# Shaping a minibinder for a recombinase catalytic domain

The target is a resolvase/invertase-type recombinase catalytic domain-containing protein from Eubacteriales, and the sequence may represent just one domain.

Target sequence: MNKYNGTYMYEGLLFIKSMMSFNNVMKQAVEDQAYAFKVGIECNDVAVDDGVSTSVDREQMRNLIEKLETGKYAVLVVEDIYDITRNPEDLMAMMDRINNLVVTIFDLGTMSARYNNHAVEC

The binder is a 69-residue minibinder, which starts as: LYVVRFLANAFPQKSPEETRAAFRAFLRRHRERFPGNPSIQLRVRFYEENIDYVIDKLREIFGDDLDDQ

Computed backbone of the complex, before any changes:
């Protein structure tokens, strides 16, 4: 079987927002990691947010940003872009902050990279 | 812990029995290398307890079987 024609994998950080048990979150993470791998993103680290807080300033989001600031990851993988925050203005601000760290946001729900200034789905 | 890469590389090169054995050995090596790291032990334990689930799910996701509509 021929391997998919990608010579190098991007290092990704998988963000999962879920209230599920550890075992079920890990099962979801395995699937998410595999789908990201198919598009050239290797997510060897997972950041989990238990969904208790919806604030963009929540501890789990601060921890996520701290990990991204290390420079270890080129891509942040999310199951749904709105897992970051549901407030559109806060989301746009956080997306800019993440992009300024030279990190691309990949949305598994759409299987596409997400950027600010795309008000209409491309 | 590079489970997805490990299995993706194993699937085209090994039989199902060889894959399971190789994955179990891979997990055992990591468990033994980091005995005092609770986070690593917890993650390895998940994979050991769900070894067939993980293999089957990843084989399904990475499969090139086009018959499933």

The site is mostly helical. The target offers hydrophobic side chains at F22, M26, V30, A34, Y35 and F37, interspersed with polar N23, K27, E31, Q33 and K38, while its E42 and N44 lie in a loop. The binder meets this surface with its N-terminal loop, helix 1 and helix 3.

All structures and binding outcomes here come from prediction, not measurement. Each design is built on and compared with the best so far, called the reference. Target residues are labelled as such, and all others belong to the binder.

## F62->Y and D64->I

Problem: What do F62->Y and D64->I do in helix 3?

Solution: They are predicted to weaken binding. F62 lies against target A34, F37 and K38, whereas the more polar tyrosine keeps only target F37. I64 merely grazes target K38, apparently offering little in return.

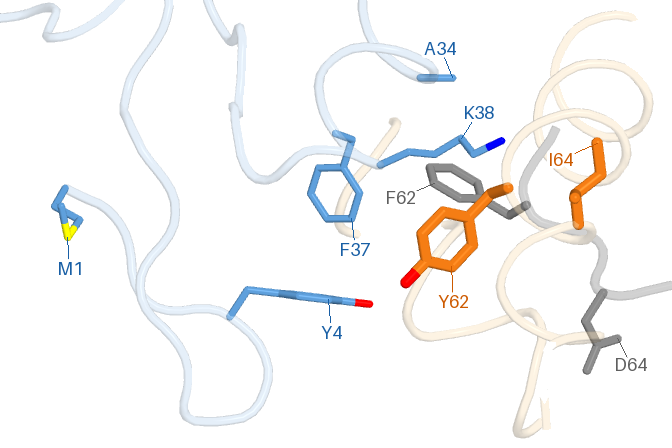
F62->Y and D64->I near target A34, F37 and K38, with old side chains gray, new ones orange and target residues blue. Dashes in these pictures mark polar contacts in a single prediction; the description keeps to bonds found in a majority of the models.

## L42->M and F62->W

Problem: How does helix 3 respond to L42->M and F62->W?

Solution: The pair is predicted to be tolerated, with no clear gain, so the reference stays. Methionine takes over leucine's hydrophobic contact with target F22. W62 preserves the old ring's packing and adds a hydrogen bond to the backbone of target A34.

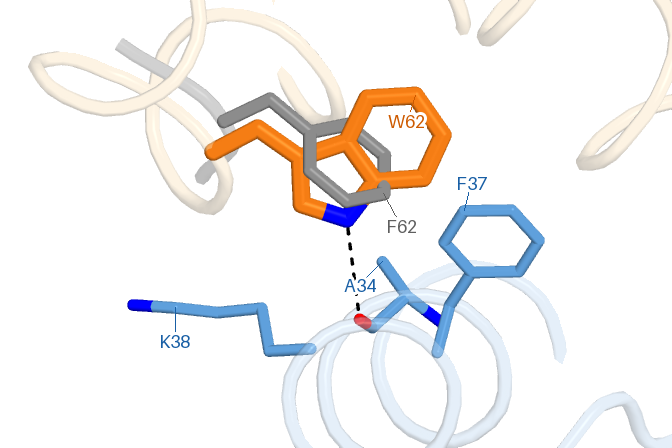
F62->W beside target A34, F37 and K38.

## R5->P, A8->P, L42->Y and D64->E

Problem: What follows from R5->P and A8->P in helix 1, plus L42->Y and D64->E?

Solution: This design underperforms in silico. The salt bridge from R5 to target E42 disappears, and Y42 scarcely reaches target F22, although E64 gains a salt bridge to target K38. Prolines lack a backbone hydrogen-bond donor and may also strain the helix.

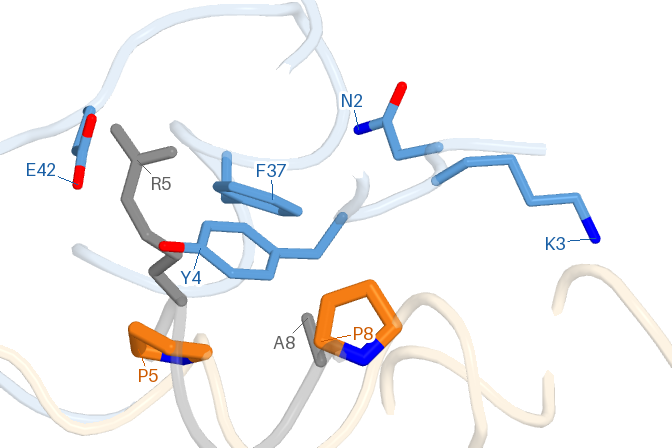
R5->P and A8->P with target Y4, F37 and E42.

## L42->V, Y47->F, L58->E and D64->A

Problem: How does helix 3 fare with L42->V, Y47->F, L58->E and D64->A?

Solution: The changes are predicted to destabilize the complex. V42 and F47 keep their predecessors' partners, and position 64 still has no lasting contact. The likeliest culprit is E58, which sets a charge against hydrophobic target V30, where leucine sits in the reference.

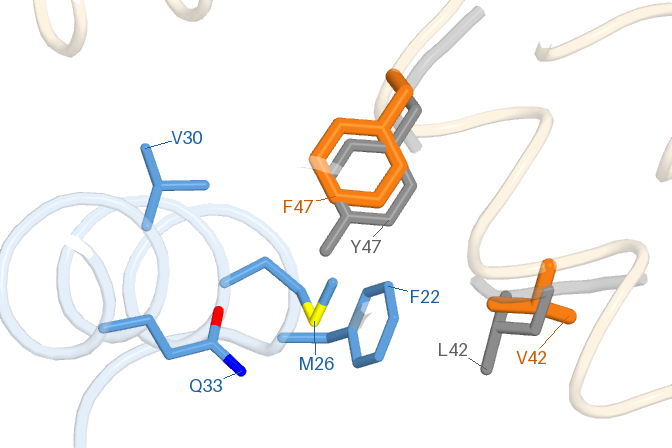
Y47->F and L42->V near target F22, M26 and V30.

## L1->F and R5->K

Problem: Do L1->F at the N-terminus and R5->K matter?

Solution: Predicted binding is about unchanged, and neither is adopted. Either residue at position 1 only brushes target N44. Lysine preserves the salt bridge to target E42, suggesting that either positive side chain can serve.

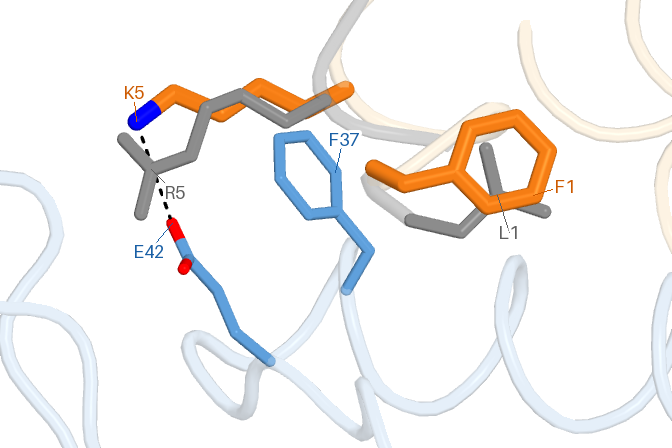
R5->K and L1->F with target F37 and E42.

## R43->Q and Y53->M

Problem: What is the effect of R43->Q and Y53->M in helix 3?

Solution: The design is predicted to bind more weakly. Position 43 stays marginal beside target M26. Methionine still meets target K27 but lacks the hydroxyl that bonds to target E31. N50 also loses its hydrogen bond to target N23, and a new salt bridge from K57 to target E31 apparently fails to compensate.

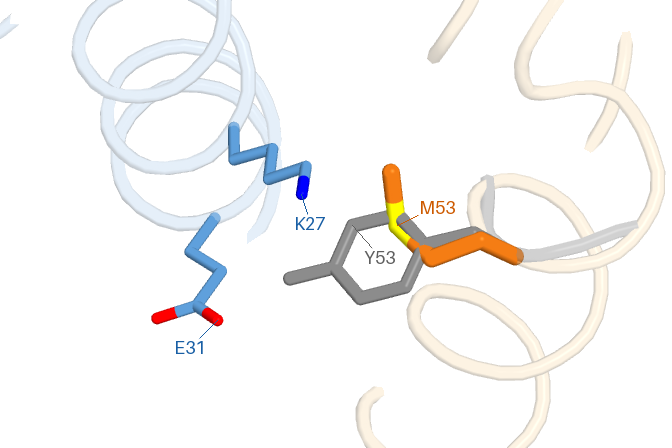
Y53->M beside target K27 and E31.

## Y2->D and F62->Y

Problem: What happens when Y2->D, in the N-terminal loop, accompanies F62->Y?

Solution: The combination is predicted to be damaging. Y2 rests against target N44, whereas aspartate brings a negative charge close to target E42. Y62 here keeps its packing and hydrogen-bonds to the backbone of target A34, so repulsion at position 2 is the more plausible cause.

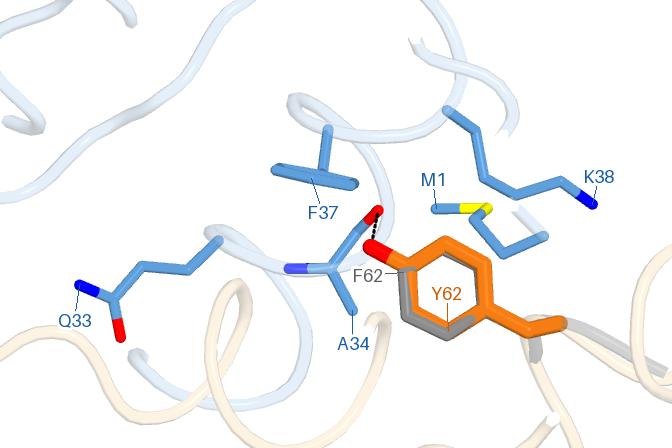
F62->Y among target Q33, A34, F37 and K38.

## R5->N and N50->K

Problem: How do R5->N in helix 1 and N50->K in helix 3 perform?

Solution: Together they are predicted to weaken binding. N5 replaces the salt bridge to target E42 with a hydrogen bond, giving up charge attraction. K50 loses asparagine's hydrogen bond to target N23 and finds no stable partner. Either loss could contribute.

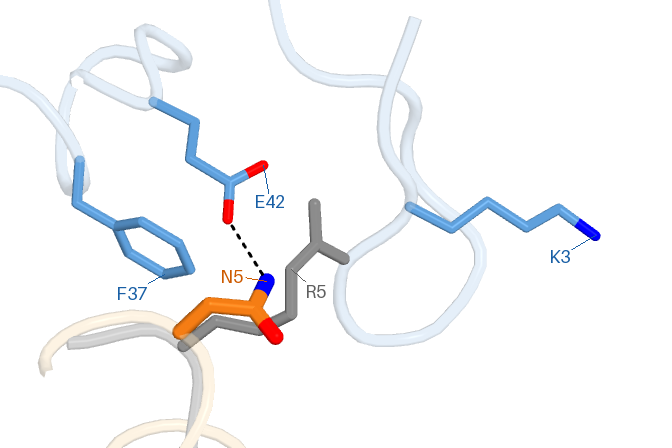
R5->N near target F37 and E42.

## F46->W and D64->H

Problem: What comes of F46->W and D64->H in helix 3?

Solution: The design outperforms the reference in silico and replaces it. F46 touches target N23, M26 and K27. The larger indole also reaches target F22 and V30, and hydrogen-bonds to target N23 as N50 gives up that role. Elsewhere, V54 meets target V30 and K57 forms a salt bridge with target E31. H64 has no lasting contact, so tryptophan is the likelier cause, though it is not tested alone.

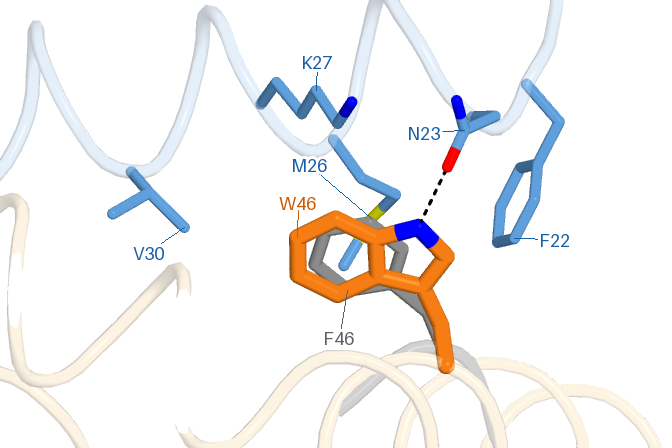
F46->W among target F22, N23, M26, K27 and V30.

## N50->Y and V54->H

Problem: What do N50->Y and V54->H, a turn apart in helix 3, do?

Solution: They are predicted to be severely damaging. In the reference, N50 skims target N23 and K27, and V54 sits against target V30. Larger rings might crowd this region, but the design cannot be placed reliably on the target, so contacts cannot confirm that.

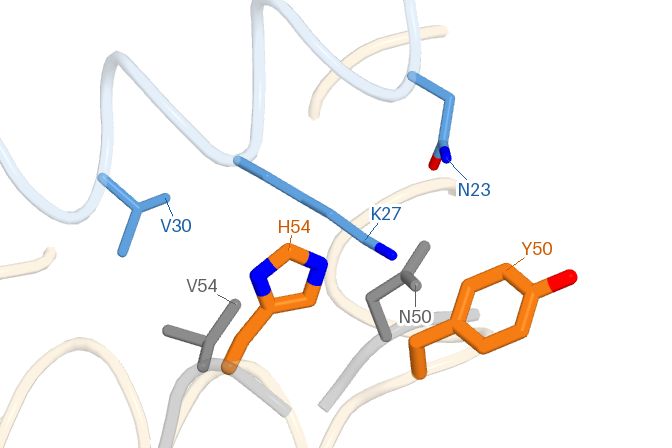
V54->H and N50->Y laid onto the reference pose, with target N23, K27 and V30.

## L1->R, W46->F, I61->L and F62->Y

Problem: How does a design with L1->R, W46->F, I61->L and F62->Y compare?

Solution: It is predicted to bind far more weakly. It removes the broadly contacting indole and alters both I61 and F62, which cover the region around target A34. No trustworthy pose emerges, leaving the cause unresolved. The starting design docks with F46, so that reversal is probably not the whole explanation.

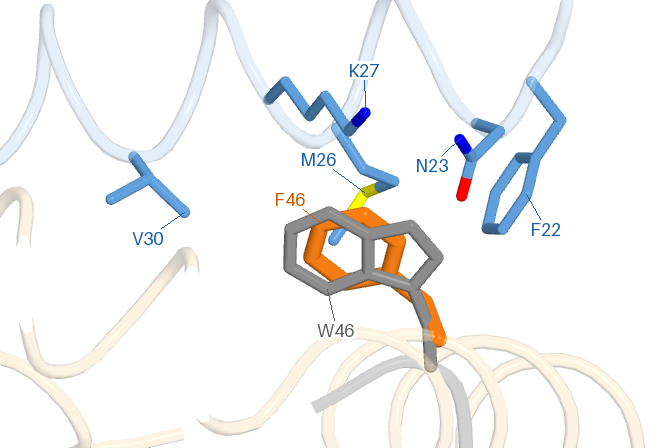
W46->F with target F22, N23, M26, K27 and V30.

## L1->Q and I61->K

Problem: What results from L1->Q in the loop and I61->K in helix 3?

Solution: The pair is predicted to destabilize the complex. Q1 gains a backbone hydrogen bond with target N44, but K61 loses isoleucine's packing against target E31. Other contacts lapse too, including V4 with target A34 and V54 with target V30. A flexible, charged chain may fit here less snugly than a branched hydrophobic one.

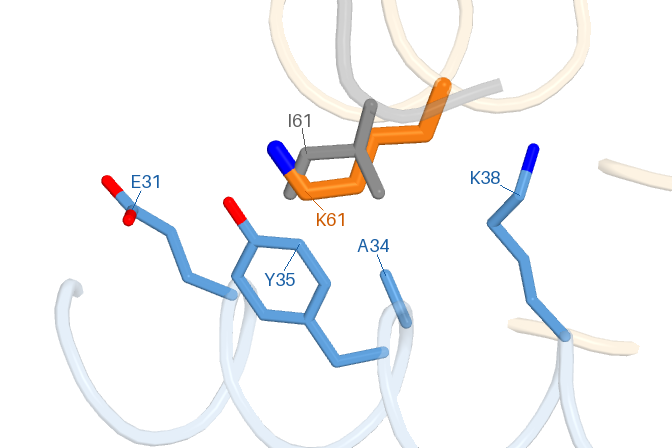
I61->K beside target E31, A34, Y35 and K38.

## R5->Q and R43->S

Problem: What happens when R5->Q and R43->S replace two arginines?

Solution: The design underperforms in silico. Q5 still lies against target F37 and E42 but cannot form the salt bridge, again pointing to charge. Position 43 is peripheral before and after, while Y53 loses its hydrogen bond to target E31.

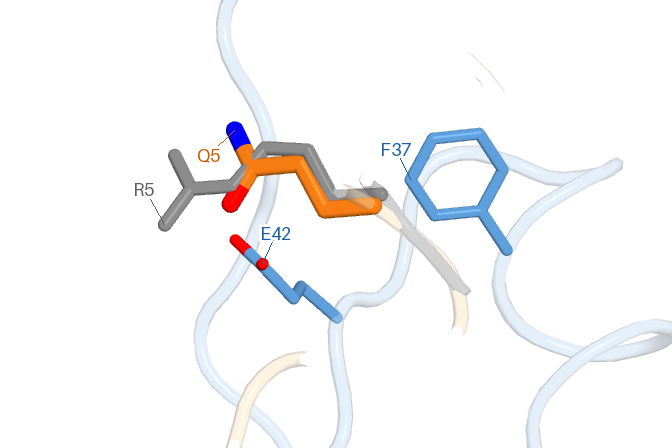
R5->Q with target F37 and E42.

## Y2->S and A8->F

Problem: How do Y2->S in the loop and A8->F in helix 1 fare?

Solution: They are predicted to strengthen binding, and both enter the reference. Serine exchanges tyrosine's packing against target E42 and N44 for a hydrogen bond to the latter. F8 offers target F37 an aromatic ring in place of a methyl group. Either could explain the gain, which comes despite Y53 losing its hydrogen bond to target E31.

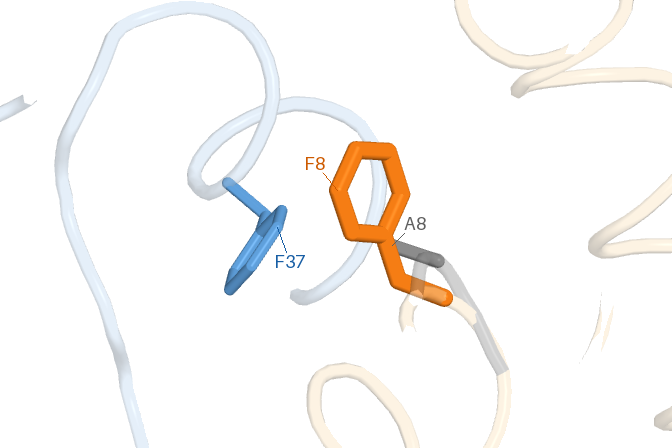
A8->F beside target F37.

## L42->R, Y53->W, F62->L and D65->E

Problem: What do L42->R, Y53->W, F62->L and D65->E do along helix 3?

Solution: The set is predicted to be advantageous and becomes the reference. R42 maintains contact with target F22, and the broader W53 spans target V30 as well as K27. L62 keeps target A34 but releases target F37 and K38, while the longer E65 settles against that lysine. Added packing may outweigh the losses, but no single change can be credited.

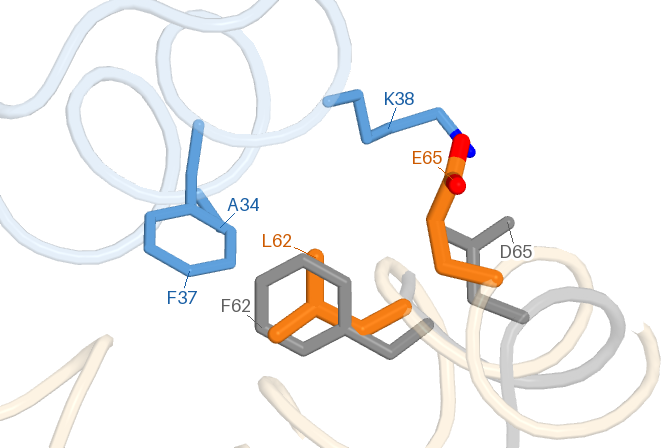
F62->L and D65->E near target A34, F37 and K38.

## S2->P, Y47->F, L58->A and I61->T

Problem: What is the outcome of S2->P, Y47->F, L58->A and I61->T?

Solution: This design is predicted to bind more weakly. F47 preserves tyrosine's packing, but P2 loses the hydrogen bond to target N44, and A58 falls short of target V30. T61 gives up target E31 and the backbone hydrogen bond to target K38. Thinner hydrophobic coverage probably contributes.

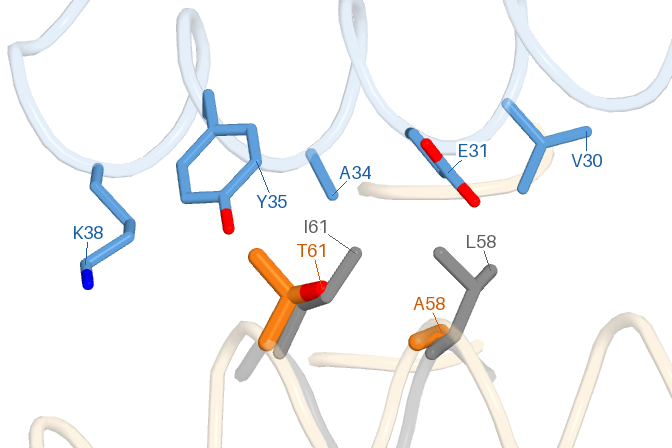
I61->T and L58->A with target V30, E31, A34, Y35 and K38.

## L1->N and L58->Y

Problem: How do L1->N and L58->Y affect the complex?

Solution: They are predicted to destabilize it. N1 loses only a glancing contact with target N44. Y58 keeps target V30 and reaches target A34, which V4 no longer touches. The ring may disturb neighbouring packing, but the contacts do not clearly explain the result.

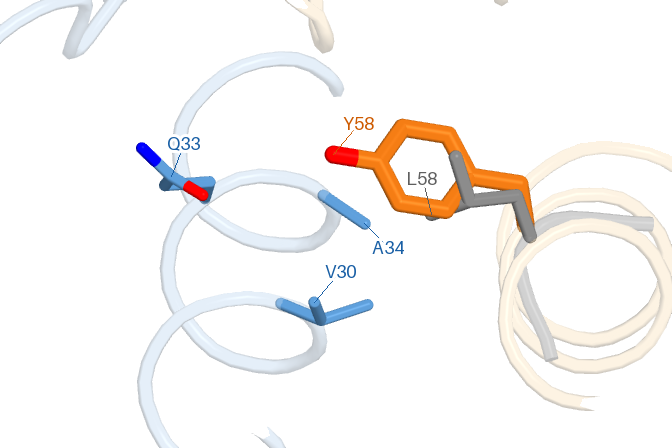
L58->Y near target V30, Q33 and A34.

## S2->Y, F8->Y, R42->E and L58->A

Problem: Where do S2->Y, F8->Y, R42->E and L58->A lead?

Solution: The design underperforms in silico. Y8 and E42 retain their positions' partners, while Y2 touches target N44 without serine's hydrogen bond. A58 again misses target V30, as does Y47, and K57 loses its salt bridge to target E31. Uncovering the target's valine is one plausible cost.

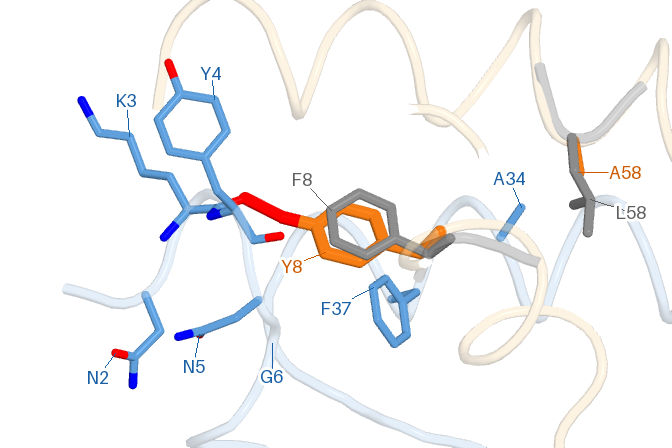
F8->Y and L58->A with target Y4, A34 and F37.

## R43->F and W46->L

Problem: What do R43->F and W46->L do in helix 3?

Solution: They are predicted to weaken binding greatly. F43 adds target F22 to arginine's contact with target M26. L46, however, loses target K27 and V30 and the hydrogen bond to target N23. Although N50 picks up that bond, the indole's reach appears hard to replace.

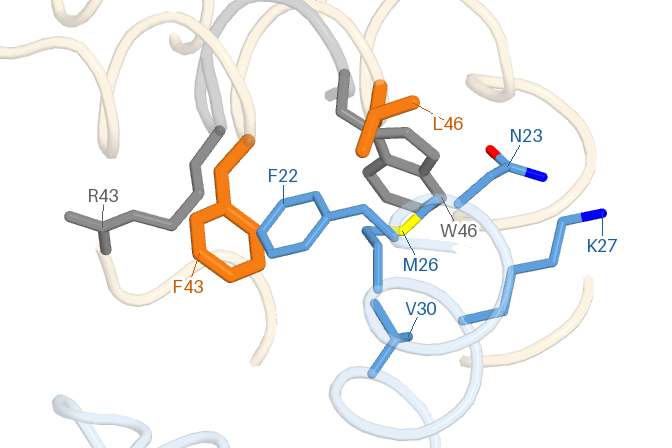
W46->L and R43->F among target F22, N23, M26, K27 and V30.

## What this target wants from a binder

The best design carries Y2->S, A8->F, L42->R, F46->W, Y53->W, F62->L, D64->H and D65->E. It is predicted to bind far more tightly than the start, with a confidently modelled interface.

Final sequence: LSVVRFLFNAFPQKSPEETRAAFRAFLRRHRERFPGNPSIQRRVRWYEENIDWVIDKLREILGHELDDQ

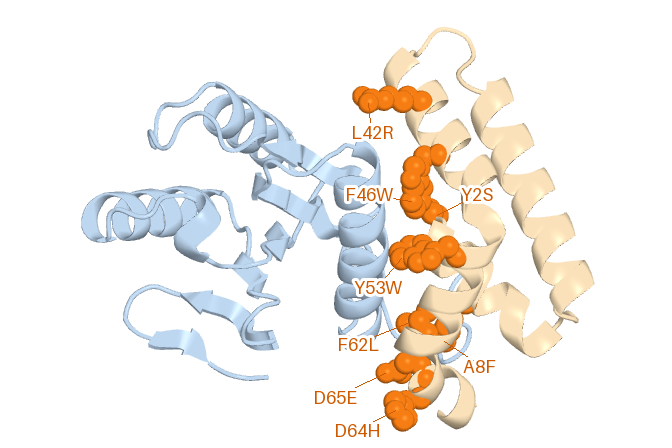
The final complex, with the target pale blue, the binder pale orange and side chains that differ from the start as orange spheres.

The predictions favor a broad hydrophobic face on helix 3. W46, Y47, W53, V54 and L58 gather around target V30, with W46 also reaching target F22 and hydrogen-bonding to target N23. Aliphatic I61 and L62 cover target A34, and K57 pairs with target E31. Position 42 appears more permissive, and positions 1 and 64 make little contact.

Near the N-terminus, the predictions favor hydrophobic V4 and F8 against target F37, arginine or lysine at position 5 for target E42, and a small hydrogen-bonding S2 beside target N44.

They disfavor designs that shrink W46, neutralize position 5, put an acid at position 2 or prolines in helix 1, enlarge positions 50 and 54 together, or replace L58 or I61 with the alternatives tried. Because every design combines changes, these preferences for individual positions remain inferences.